# Mutating a nanobody against a RelE/ParE family toxin

The surface this nanobody covers is mostly helical, polar at one end and hydrophobic toward the other, with a strand alongside. It belongs to a type II toxin-antitoxin system RelE/ParE family toxin from a Verrucomicrobiota bacterium. All structures and binding changes here are computed rather than measured.

Target sequence: MRKPLVVNPEALERLASLSQASRQLCLDAIFGLVEAFGRPHVHSGLSIRKLRPSVFECRAGLDLRILFRDRPESLQVAFIGTHDEVQHELKRGKYG

Starting nanobody: QVQLVEYGGGSVQAGGYLRLSCVASGSTFGIIYSGWYRQAPGKERELVASINDDGGTRYADSVKGRFTISRDNAKNTVYLQMNSLKPEDTAVYYCAALTLDGGLVAYWGQGTQVTVSS

Folding the sequences together gives this model.
């Protein structure tokens, strides 16, 4: 049974701020997440990595990463950023 | 709710062309992303081309230079112009859309068969 997929405000702001090319890469990846929802394995056709028990990452092109959380009520796109930005975000303690 | 219906599939000889149309109906205002995907027998579904609400596009490497995605917002229609078709392009082609209205929701059409014979 598929949970709703939600995009957190910070991630929405980042989508709006990206170049057209980068936004397209992220939207392609996000569409893939909606389809792969509940299967954070490489076999889903995306390179999804588990970072924490309920926190996952997939790639959008060469440089960007999409951080998402598997919550009881929803799958949440929590953050979009470069490798370094994701590492910084993960250290803020919100993700367990 | 959004409904997507594909038109324009069929059979052609290699080197030929087809134009697919995807007509969206229902609550189409919230569509931020549309795309064409395809699935050949025995293979995973793959992205062919996508277009977002600001006109940005992307193409699979295998179709670059041969296929063009475009959109007519007045008709709520997304097109895929397929030129220089190859037998490898044979697949069921699916229209896809992504809406953002409090959450992300994906919609698919029922698919249209494209067959390219050598």
């Amino acid at each position: 049974m598929r949970k709703p997929l939600v995009v957190n405000p910070e991630a929405l702001e980042r989508l709006a701020s990206l170049s057209q090319a980068s936004r397209q890469l992220c939207l392609d990846a996000i569409f893939g997440l909606v389809e792969a929802f509940g299967r954070p394995h490489v076999h889903s056709g995306l390179s999804i990595r588990k970072l924490r028990p309920s926190v996952f990452e997939c790639r959008a092109g060469l440089d960007l990463r999409i951080l998402f959380r598997d919550r009881p009520e929803s799958l949440q796109v929590a953050f979009i950023g470069t490798h370094d930005e994701v590492q910084h975000e993960l250290k803020r303690g919100k993700y367990g | 709710q959004v409904q997507l219906v594909e038109y324009g599939g069929g059979s052609v000889q290699a080197g030929g062309y087809l134009r697919l149309s995807c007509v969206a109906s229902g609550s189409t205002f919230g569509i931020i992303y549309s795309g064409w995907y395809r699935q050949a027998p025995g293979k995973e579904r793959e992205l062919v081309a996508s277009i977002n609400d600001d006109g940005g596009t992307r193409y699979a490497d295998s179709v670059k230079g041969r296929f063009t995605i475009s959109r007519d917002n007045a008709k709520n229609t997304v097109y895929l112009q397929m030129n220089s078709l190859k037998p490898e392009d044979t697949a069921v082609y699916y229209c896809a859309a992504l809406t953002l209205d409090g959450g992300l929701v994906a919609y698919w059409g029922q698919g249209t068969q494209v067959t390219v014979s050598s």

Numbering is sequential along each chain, not by an antibody scheme. At the start, CDR2 meets target Q20, R23, Q24 and D28, while CDR1, CDR3 and the framework surround target F31. Each variant is made from the best design so far, the parent sequence.

## N52W and L98F

Binder N52 hydrogen-bonds to target Q24 and touches L27, while binder L98 rests on target F31. The prediction places this variant far below the parent sequence. No reliable complex emerges, possibly because one or both rings are too bulky.

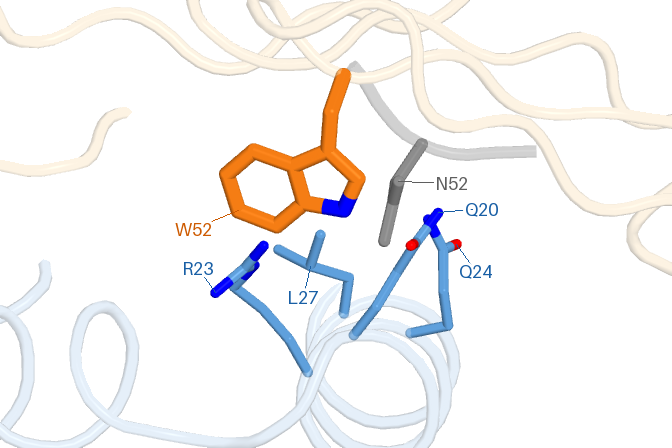
N52W near target Q24 and L27, with the old side chain gray, the new one orange and target residues blue. Throughout, dashed lines are the polar contacts of just the one model drawn; only those that persist from model to model count as bonds in the text.

## S50R and G55K

Binder S50 hydrogen-bonds to target Q24 and D28, and binder G55 grazes target Q20. The variant is predicted to associate far less readily. Its placement is uncertain; arginine could complement the aspartate, but may not fit where serine does.

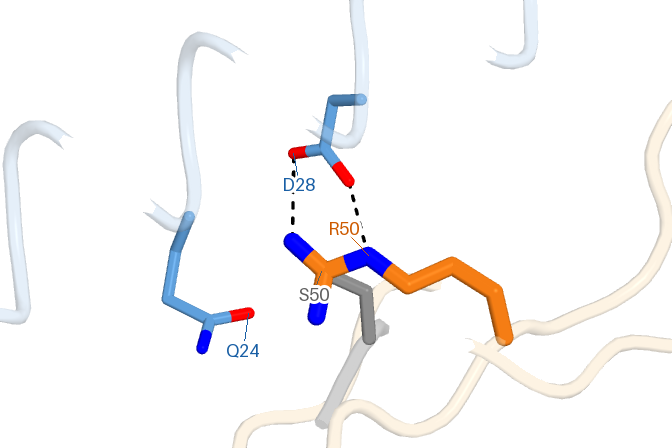
S50R with target Q24 and D28.

## L104A and A106P

Binder L104 pairs its backbone with target L5 and contacts L5, V7 and I30. Binder A106 lies against target F31 and V34. The predicted consequence is stronger binding, and both mutations are carried forward.

A104 keeps the backbone bond but packs only against target L5, while P106 extends its contacts to target E35. Proline may also stiffen CDR3, although neither mutation can be credited alone.

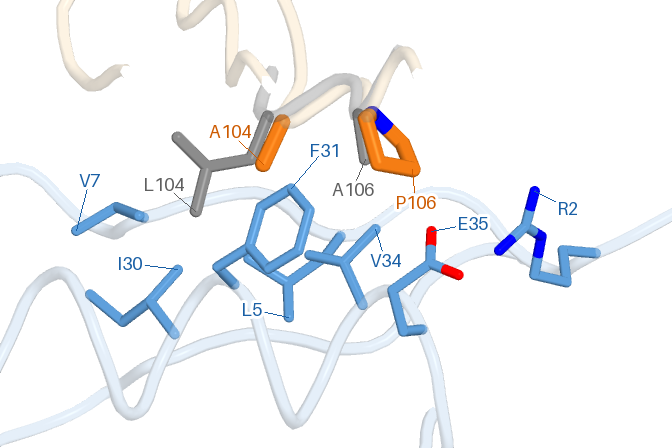
L104A and A106P with target L5, V7, F31, V34 and E35.

## L98K and G103A

Binder L98 contacts target F31, and binder G103 brushes target L5. This pair is computed to fall far below the parent sequence, with no dependable docking. Burying a lysine charge beside phenylalanine is a likely cost.

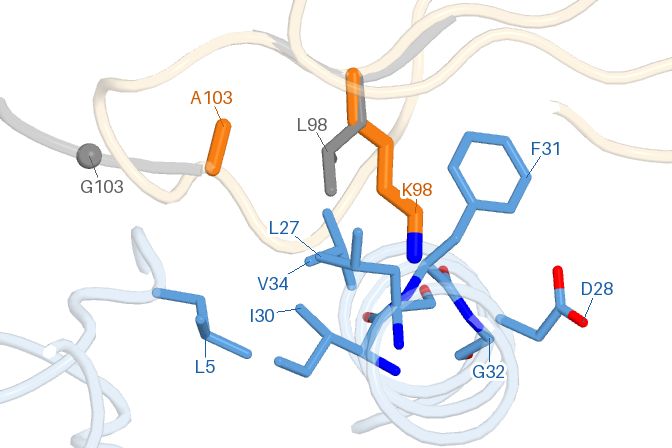
L98K and G103A overlaid on the parent's pose, near target L5 and F31.

## L98M and A104L

Binder L98 sits on target F31, and binder A104 pairs with target L5. The variant is expected to associate less readily than the parent sequence.

M98 adds target I30, and the restored leucine regains target V7 and I30, but the backbone bond to L5 disappears, as does binder P106's contact with target E35. The extra packing may come at the price of shifting the loop.

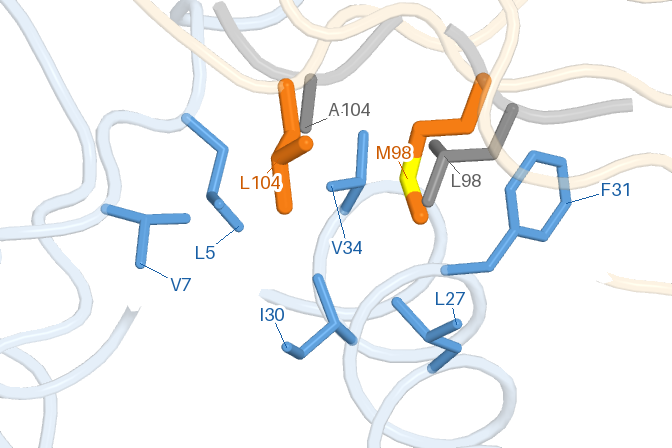
L98M and A104L with target L5, V7, I30 and F31.

## A104I and P106I

Binder A104 holds target L5, while binder P106 covers target F31, V34 and E35. The modelled result is greatly weakened binding, without a convincing complex. Two β-branched residues may distort this stretch of CDR3.

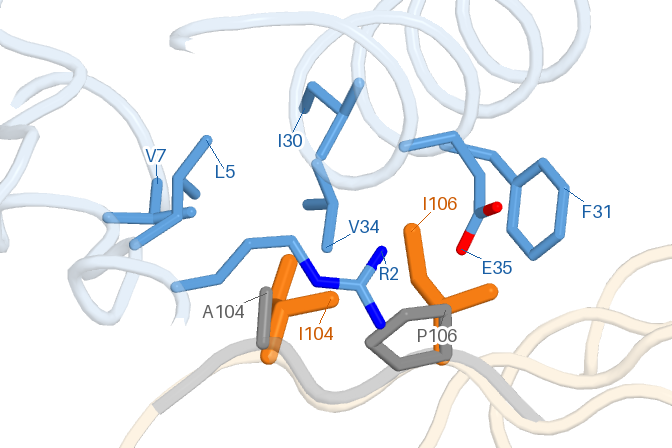
A104I and P106I overlaid on the parent's pose, near target L5, F31 and V34.

## G56T and A97V

Binder G56 skims target Q20 and Q24, and binder A97 scarcely reaches target F31. The calculation puts this variant far behind the parent sequence and finds no settled orientation. Such marginal contacts do not explain the loss.

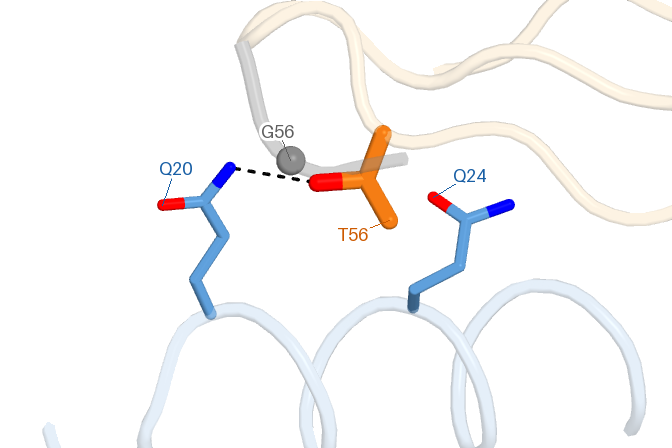
G56T with target Q20 and Q24.

## L100I and P106L

In the parent sequence, L100 leans on target V7, and P106 on target F31, V34 and E35. Predicted association is much poorer, and the geometry is unresolved. Losing proline's backbone restraint is a plausible cause, though the isoleucine could contribute.

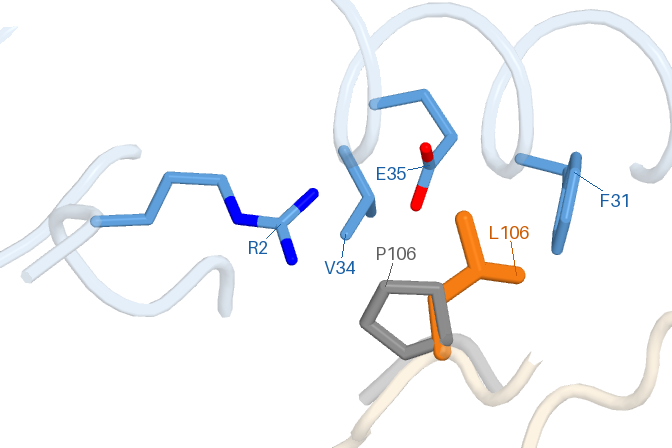
P106L overlaid on the parent's pose, near target F31, V34 and E35.

## R58P and A96E

Binder R58 forms a salt bridge with target D28 and lies along L25; binder A96 touches target F31. The expected effect is much weaker binding, and no trustworthy arrangement appears. Proline cannot make the salt bridge, and glutamate probably suits the aromatic patch poorly.

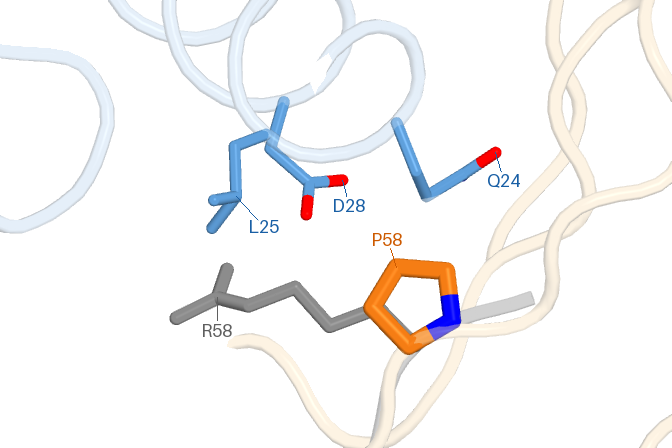
R58P overlaid on the parent's pose, near target L25 and D28.

## Y33I and I51T

Binder Y33 spans target L27, D28 and F31, hydrogen-bonding to D28, while binder I51 just reaches target Q24. Modelling ranks the pair far below the parent sequence and cannot place it reliably. Isoleucine presumably replaces neither tyrosine's broad ring nor its hydroxyl.

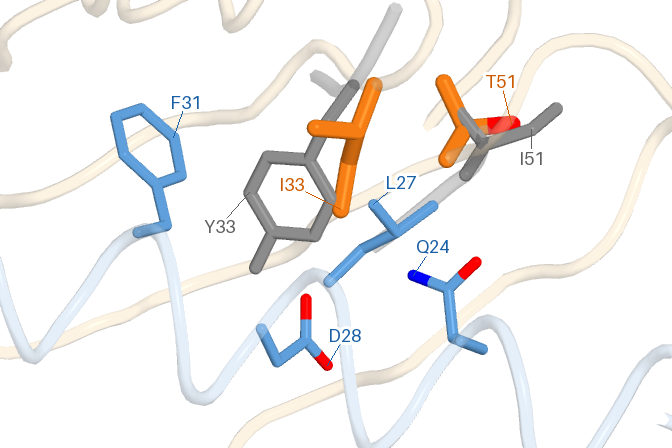
Y33I and I51T with target Q24, L27, D28 and F31.

## D54G and V105R

Binder D54 makes a salt bridge with target R23 and a backbone hydrogen bond to Q20. Binder V105 has no persistent target contact. The variant is predicted to associate more readily and becomes the parent sequence.

G54 hardly touches either former partner, but binder N52 gains a hydrogen bond to target Q20, and binder Y33 now reaches target Q24. Glycine may let CDR2 settle more comfortably. R105 makes no lasting contact, yet could help indirectly.

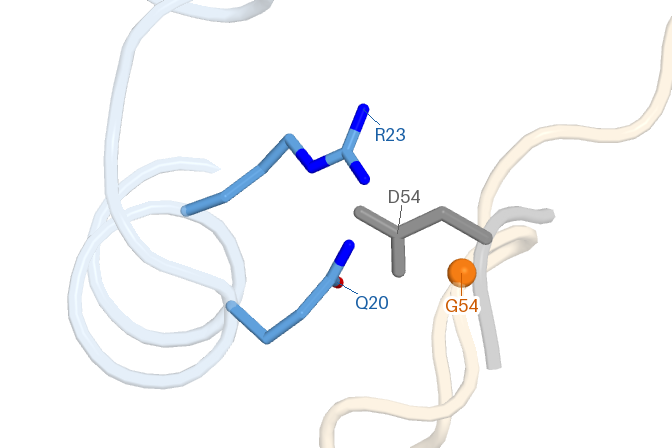
D54G with target Q20 and R23.

## T28I and R58K

Binder T28 has no regular partner on the target, whereas binder R58 engages target L25 and D28. The computed consequence is greatly weakened binding.

K58 keeps the salt bridge but loses target L25, and binder I28 remains unengaged. Binder L100 trades target V7 for L12, and binder P106 loses target E35. Charge alone may be insufficient at position 58, though T28I confounds the comparison.

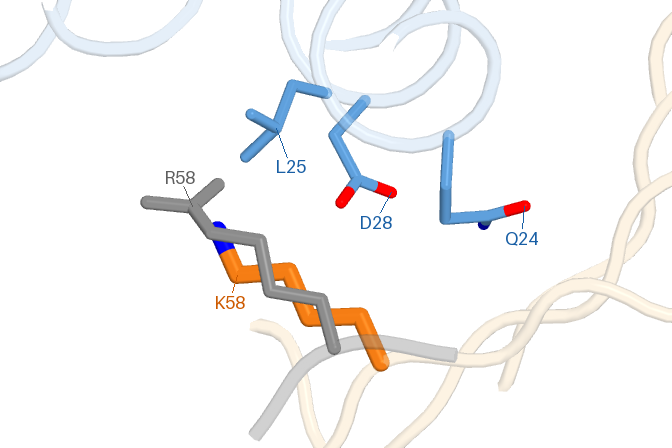
R58K with target Q24, L25 and D28.

## A104V and P106D

Binder A104 pairs with target L5, and binder P106 rests against target F31, V34 and E35. The prediction falls far below the parent sequence, with no credible docking. Aspartate would probably face both hydrophobic surface and repulsion from target E35.

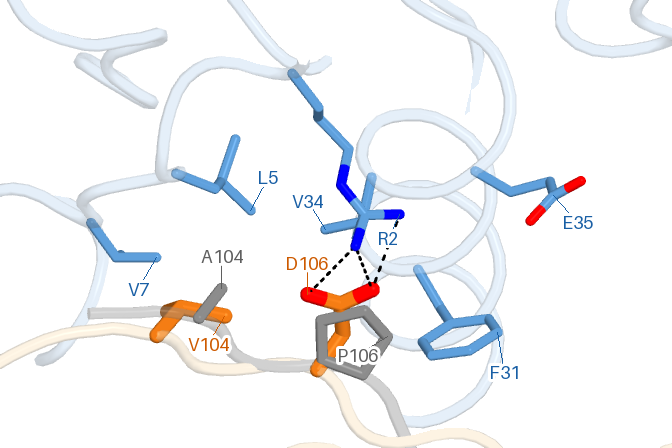
A104V and P106D overlaid on the parent's pose, near target L5, F31 and E35.

## G56A and L100Y

Binder G56 lightly touches target Q20 and Q24, and binder L100 contacts target V7. This variant is expected to associate far less readily.

A56 meets target Q20, and Y100 lies on target L12 instead of V7. Binder E44 picks up target V42 and H43, while binder A104 and P106 lose packing against target L5 and E35 respectively. This suggests the nanobody tilts at CDR3's expense.

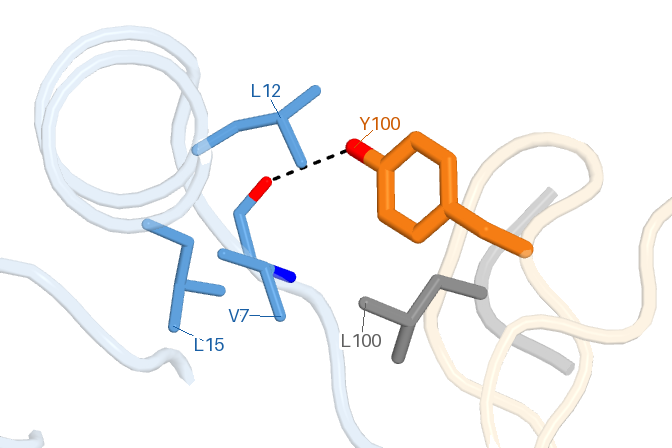
L100Y with target V7, L12 and L15.

## Y33H and N52D

Binder Y33 hydrogen-bonds to target D28, and binder N52 to target Q20 and Q24. Predicted binding weakens sharply, leaving no well-defined complex. Histidine's shorter reach and the loss of asparagine's donor group may both disrupt this network.

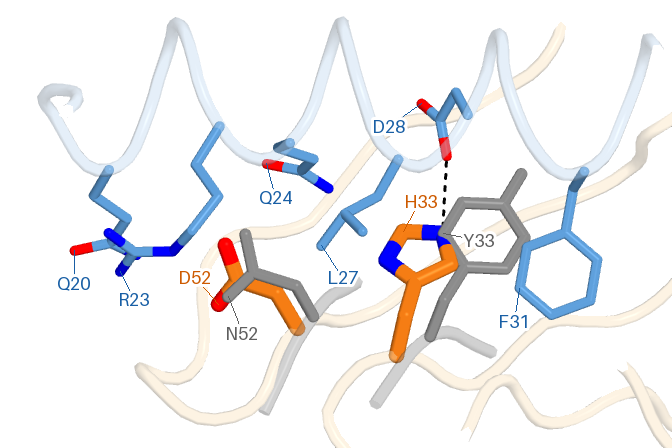
Y33H and N52D with target Q20, Q24, D28 and F31.

## Y33F and G54R

Binder Y33 covers target Q24, L27, D28 and F31, while binder G54 grazes target Q20 and R23. The calculation places the variant far below the parent sequence.

F33 preserves the packing but lacks the hydrogen bond to target D28. R54 bonds to target A16's backbone but brings its charge near target R23, and binder N52 loses its bond to target Q20. The missing hydroxyl, the repulsion or both could be responsible.

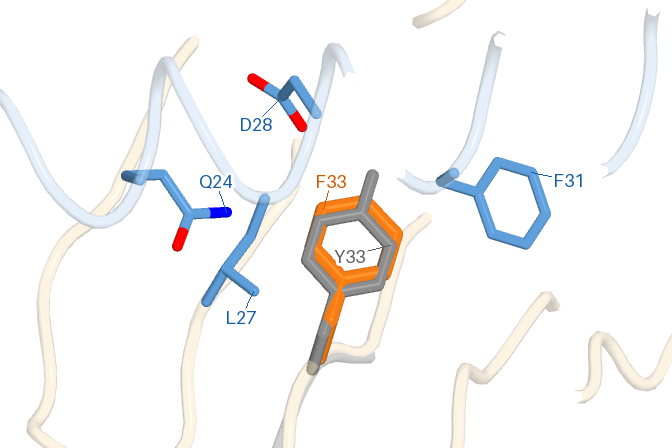
Y33F with target Q24, L27, D28 and F31.

## Y33V and R58Y

Binder Y33 and R58 both engage target D28, by hydrogen bond and salt bridge respectively. The variant is modelled to associate much less readily, with no secure placement. Removing both interactions probably leaves that carboxylate poorly satisfied.

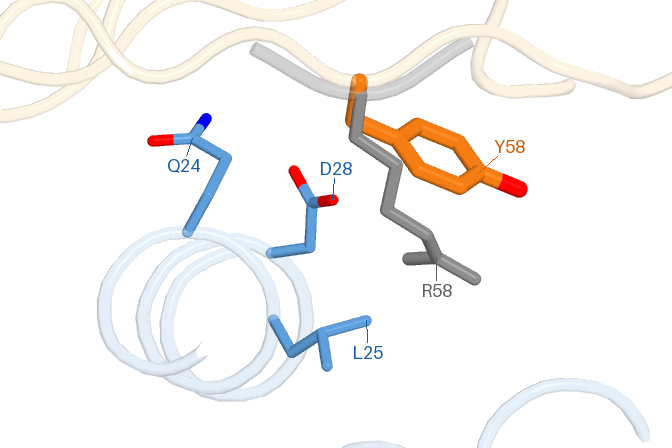
R58Y overlaid on the parent's pose, near target Q24, L25 and D28.

## The resulting design and the target's preferences

The best design carries D54G, L104A, V105R and A106P. Its predicted binding is far better than the starting nanobody's, with moderate confidence in the interface.

Final sequence: QVQLVEYGGGSVQAGGYLRLSCVASGSTFGIIYSGWYRQAPGKERELVASINDGGGTRYADSVKGRFTISRDNAKNTVYLQMNSLKPEDTAVYYCAALTLDGGARPYWGQGTQVTVSS

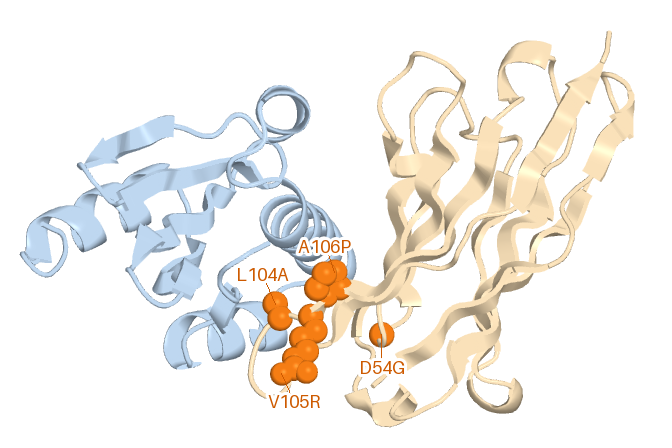
The whole final complex, target pale blue and binder pale orange, with side chains that differ from the start as orange spheres.

Because mutations come in pairs, preferences at single positions are inferences. At the polar end, the predictions favor binder Y33, S50 and R58 around target D28, supplying hydroxyls and a positive charge. They also favor an amide at binder 52 for target Q20 and Q24, and a flexible glycine at 54, with binder D53 pairing with target R23.

Around target F31, they favor uncharged packing from binder Y33, Y37, A96, L98, P106 and W108. Along the strand, they favor leucine at binder 100 against target V7 and a small residue at 104 that keeps the backbone bond to target L5. They argue against adding charge beside target F31, crowding CDR2, replacing binder P106, or trading established hydrogen bonds for extra hydrophobic contact.